User: A tyrosine on one strand of my target meets three aromatic side chains of an antibody Fv. The target is the UPF0102 protein SAMN04488698_101250 from Halobacteroidaceae, possibly just one domain of it.

Target: MLNKQELGKYGEEIATKYLKENSYQIVQRNYRCRFGEIDIIAYKDNYLIFVEVKTKQNDKFGSPQAEVNLRKQKKLQQLARYYISQNQDQNIDFRFDVIGIMYRGVEDYKLSHLENAFLV

Starting Fv: VH: EVQLQQSGAELVRPGASVKLSCTASGFKITFQFIHWVKQRPEQGLEWIGRIFLYDGQTEYDPSFQGKATITADTSSNTAYLELSSLTSEDTAVYYCTRPNLRIPLPFAYWGQGTSVTVSS VL: DIQMTQSPASLSASVGETVTITCRASGNVKKWLAWYQQKQGKSPQLLVYNANKLADGVPSRFSGSGSGTQYSLKINSLQPEDFGSYYCQHYGGADEYTFGGGTKLEVK

Model: That is target Tyr31, facing VH Phe31, Phe52 and Tyr54, with each chain numbered sequentially. Every structure here is a model, and every verdict on binding is a prediction drawn from it, not a measurement. Each trial is compared with the reference, the best design so far.

User: VL Asp95 forms a salt bridge with target Lys20. What does Asp95Gln do?

Model: It is expected to reduce affinity, so the starting design remains the reference. Gln95 holds no lasting contact, probably because a neutral amide attracts the lysine less than a carboxylate does.

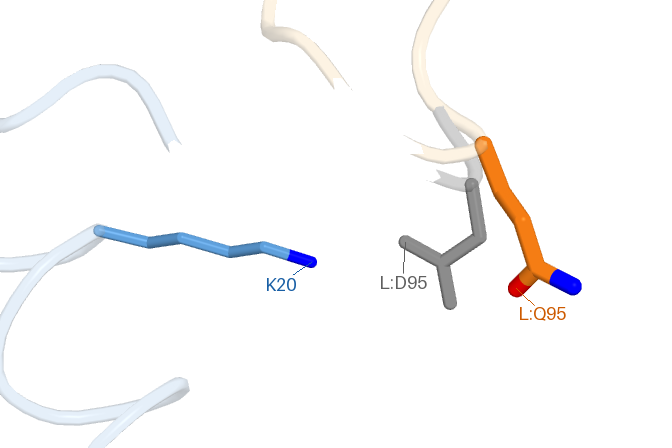
VL Asp95Gln near target Lys20, with the old side chain gray, the new one orange and target residues blue. These views use one predicted model apiece and draw its polar contacts as dashes; the description keeps to bonds found in a majority of the models.

User: And VH Leu105Ile? This CDR-H3 leucine only grazes target Gln25 and Val27.

Model: This replacement is expected to enhance affinity and enters the reference. Ile105 makes no steady contact with the target, so the contacts leave the gain unexplained.

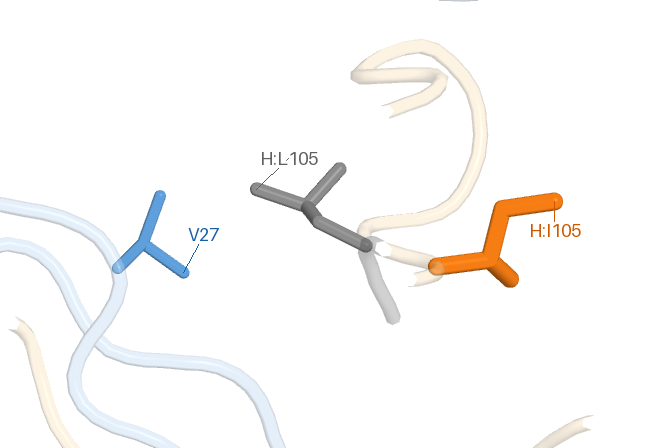
VH Leu105Ile beside target Val27.

User: In CDR-H1, VH Phe31 lies against target Tyr31, Tyr83, Gln86 and Asn87. How does Phe31Asn fare?

Model: Reduced affinity is expected, and Phe31 stays. The asparagine hydrogen-bonds to target Tyr31 and still meets Gln86, but one polar bond seems a poor trade for a ring spanning strand and helix.

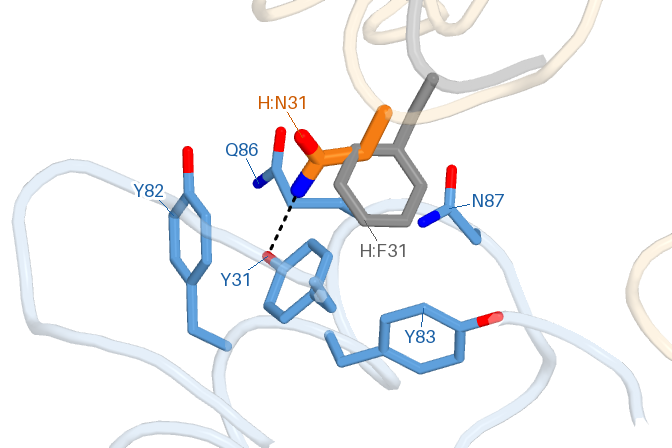
VH Phe31Asn with target Tyr31, Tyr82, Tyr83, Gln86 and Asn87.

User: What about VH Phe52Thr, where the CDR-H2 ring rests on target Gln28 and Tyr31?

Model: It is expected to reduce affinity sharply and is set aside. The model finds no reliable binding arrangement, which suggests that threonine cannot supply the support this ring gives.

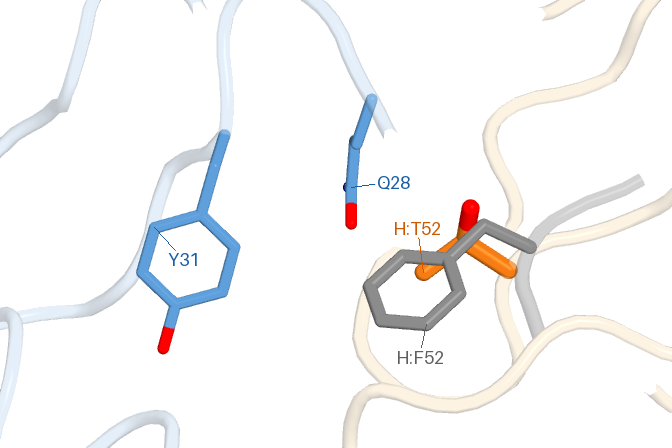
VH Phe52Thr with target Gln28 and Tyr31.

User: Nearby, VH Tyr54 leans on target Tyr31 and Cys33. What happens with Tyr54Trp?

Model: A large reduction in affinity is expected, so Tyr54 remains. Tryptophan hydrogen-bonds to the backbone of target Arg32 but gives up both packing contacts, perhaps because its larger ring cannot sit in the same place.

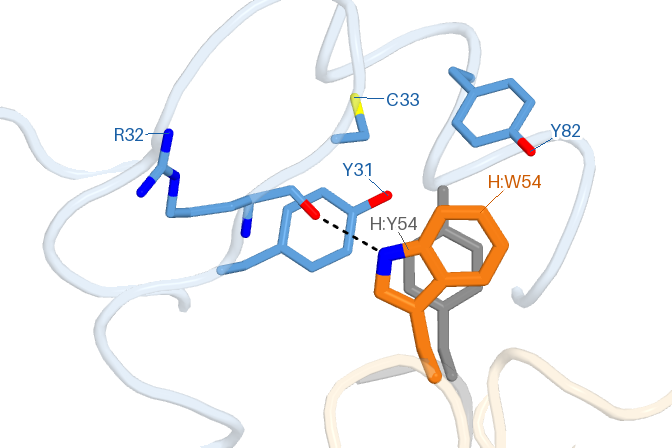
VH Tyr54Trp with target Tyr31, Arg32, Cys33 and Tyr82.

User: VL Gly93, in CDR-L3, brushes target Lys20 and Ile26. What does Gly93Ala bring?

Model: It is expected to reduce affinity and is not kept. Alanine makes the same faint contacts, so they offer no explanation; the loop may need glycine's backbone freedom.

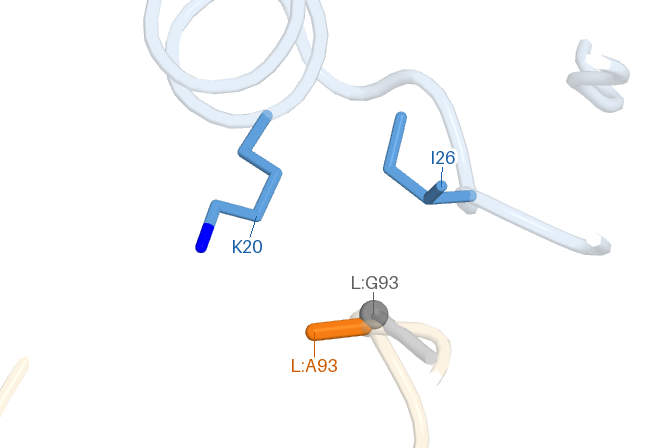
VL Gly93Ala near target Lys20 and Ile26.

User: Back at VH Phe52, against target Gln28 and Tyr31, what about Phe52Tyr?

Model: Affinity is expected to fall steeply, leaving the reference unchanged. Tyrosine keeps both contacts, and target Arg32 gains packing from VH Tyr54 and a salt bridge with VH Asp55. However, VH Phe31 loses target Tyr83, and VH Arg50 loses its hydrogen bond to the target Val27 backbone. The added hydroxyl may shift the fit.

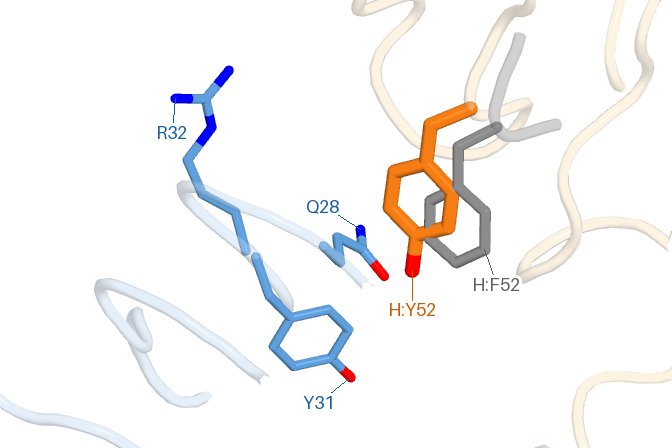
VH Phe52Tyr with target Gln28, Tyr31 and Arg32.

User: Consider VH Tyr54Phe + VH Gln57Asn + VL Gly92Thr. Tyr54 meets target Tyr31 and Cys33, Gln57 hydrogen-bonds to the target Asn30 backbone, and Gly92 shares a backbone hydrogen bond with target Ile26.

Model: Together they are expected to reduce affinity greatly, and none is kept. Phe54 retains its contacts and adds target Tyr82, while Thr92 preserves the backbone bond. The shorter Asn57 loses its bond, a plausible cost, though this trial cannot separate the three replacements.

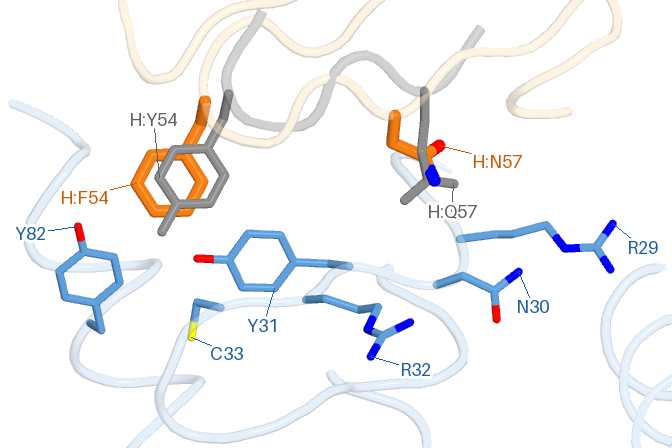
VH Tyr54Phe + Gln57Asn with target Arg29, Asn30, Tyr31, Arg32, Cys33 and Tyr82.

User: In CDR-L1, VL Lys30 sits against target Ser23. How does Lys30His compare?

Model: Enhanced affinity is expected, and His30 joins the reference. It keeps that packing and hydrogen-bonds to both target Ser23 and the target Lys20 backbone. The compact polar ring probably suits this helix end. Elsewhere, VH Arg102 gains a salt bridge with target Asp89.

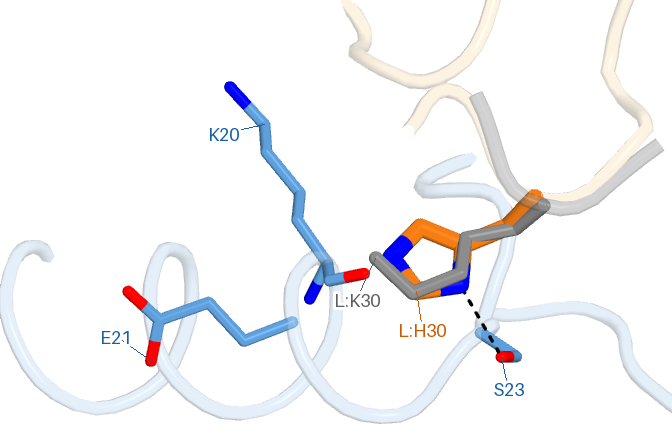
VL Lys30His with target Lys20, Glu21 and Ser23.

User: VH Gln32 makes only light contact with target Asn87. What about Gln32His?

Model: This one is expected to reduce affinity, so Gln32 stays. Histidine has no stable target contact, and neighbouring VH Phe31 loses target Tyr31 and Tyr83. Position 32 may help hold that ring in place.

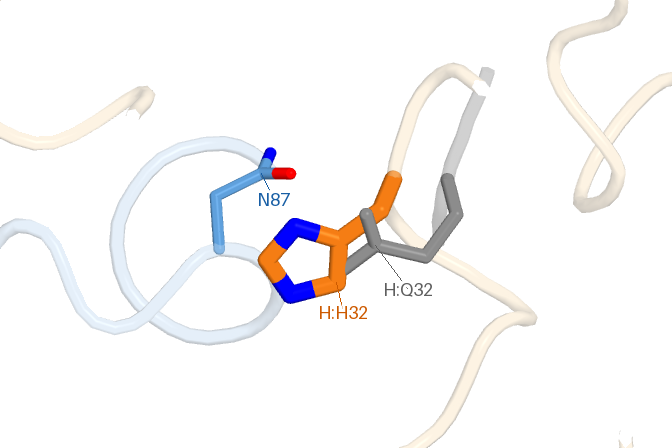
VH Gln32His near target Asn87.

User: And VH Phe52Met, again at the ring touching target Gln28 and Tyr31?

Model: It is expected to reduce affinity greatly, and Phe52 remains. Methionine reaches only Tyr31. VH Phe31 loses target Tyr31 and Tyr83, and VH Gln57 loses its bond to target Asn30. With threonine and tyrosine also faring poorly, phenylalanine's particular shape seems to matter.

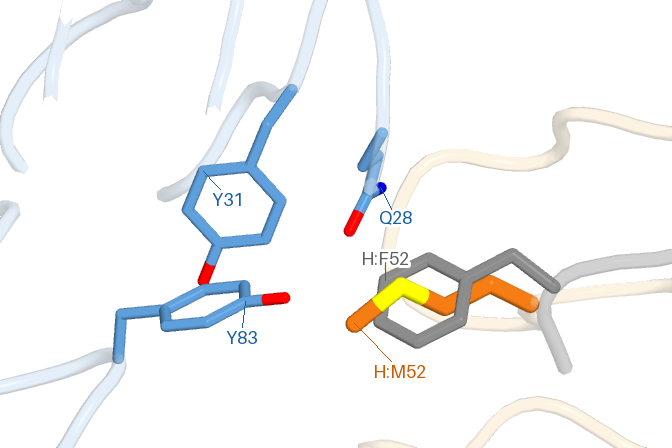
VH Phe52Met with target Gln28, Tyr31 and Tyr83.

User: In the reference, VL Tyr91 just skims target Gln25. What does Tyr91Arg do?

Model: A steep drop in affinity is expected, so it is discarded. Arginine skims Gln25 too, leaving the contacts uninformative. The tyrosine may support the binder's own loops.

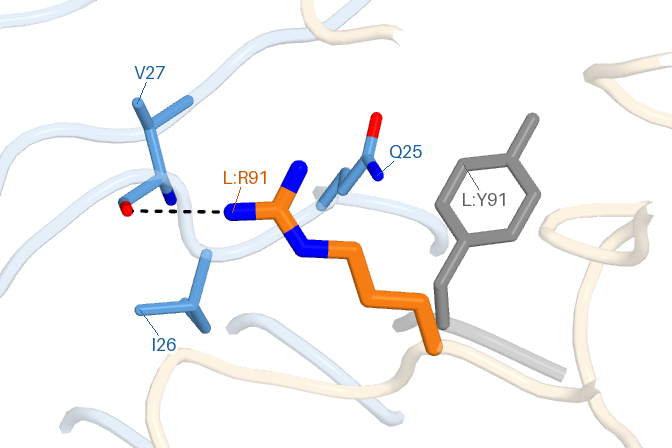
VL Tyr91Arg with target Gln25, Ile26 and Val27.

User: What about VH Leu101Gly + VH Ile105Leu + VL Gly92Pro? Leu101 grazes target Asn87, Ile105 has no steady contact, and Gly92 bonds backbone to backbone with target Ile26.

Model: The combination is expected to enhance affinity and becomes the reference. Gly101 brushes target Asn87 and Gln88, and Leu105 lacks steady contact. Pro92 keeps the backbone bond and adds packing against target Lys20. VL Ala94 now rests on target Ile26, while VH Arg102 loses packing with target Asp89. Proline may stiffen CDR-L3 usefully, but no single replacement can be credited.

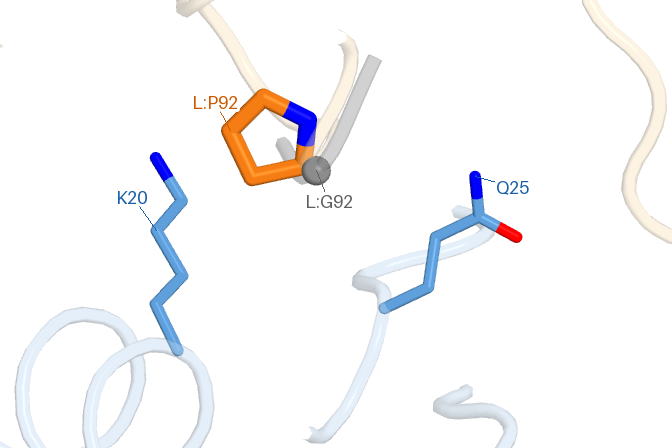
VL Gly92Pro with target Lys20 and Gln25.

User: How about VL His30Arg + Tyr91Arg + Pro92Met? His30 bonds to target Ser23 and the Lys20 backbone, Tyr91 now makes a backbone hydrogen bond with target Gln25, and Pro92 meets target Lys20 and Ile26.

Model: These are expected to reduce affinity sharply, so the reference stands. Arg30 keeps Ser23 but moves its backbone bond to target Glu21. Met92 retains proline's contacts, Arg91 only grazes target Gln25, Ile26 and Val27, and VL Ala94 loses Ile26. Tyr91Arg is a likely contributor, given its earlier result alone.

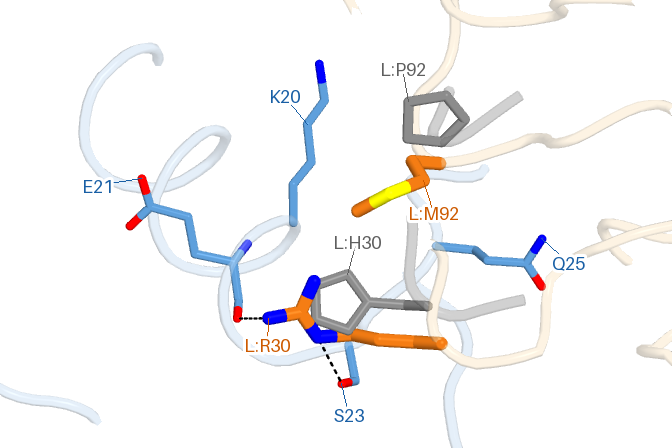
VL His30Arg + Pro92Met with target Lys20, Glu21, Ser23 and Gln25.

User: Which design is best overall, and what does this target want?

Model: The best carries VH Leu101Gly + VL Lys30His + VL Gly92Pro, with VH position 105 back to leucine. Its interface is confidently modelled, and its predicted affinity is far above the start's.

Final Fv: VH: EVQLQQSGAELVRPGASVKLSCTASGFKITFQFIHWVKQRPEQGLEWIGRIFLYDGQTEYDPSFQGKATITADTSSNTAYLELSSLTSEDTAVYYCTRPNGRIPLPFAYWGQGTSVTVSS VL: DIQMTQSPASLSASVGETVTITCRASGNVHKWLAWYQQKQGKSPQLLVYNANKLADGVPSRFSGSGSGTQYSLKINSLQPEDFGSYYCQHYPGADEYTFGGGTKLEVK

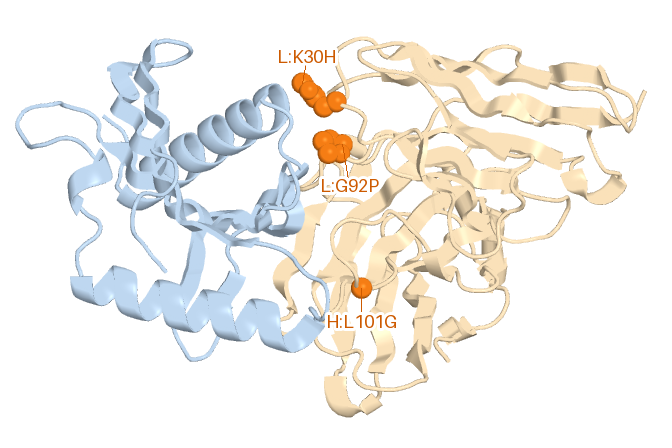
The final complex, with the target pale blue, the binder pale orange and side chains differing from the start as orange spheres.

Around target Tyr31, the predictions favor aromatic rings of a particular fit: VH Phe31, Phe52 and Tyr54. Near target Lys20 and Ser23, they favor an acidic VL Asp95 and a hydrogen-bonding VL His30, with VL Pro92 supported only in combination.

The modelled interface also uses VH Arg50 and Gln57 to bond to the target backbone, VH Ile103, VH Pro104 and VL Trp32 to cover target Tyr43, and VL Glu96 to pair with target Lys20. None of these was replaced on its own.

The predictions argue against reshaping the three rings around target Tyr31, neutralizing VL Asp95 or putting arginine at VL position 91. They also favor keeping VH Gln32 and VL Gly93, where sparse target contact does not mean a position is free to change.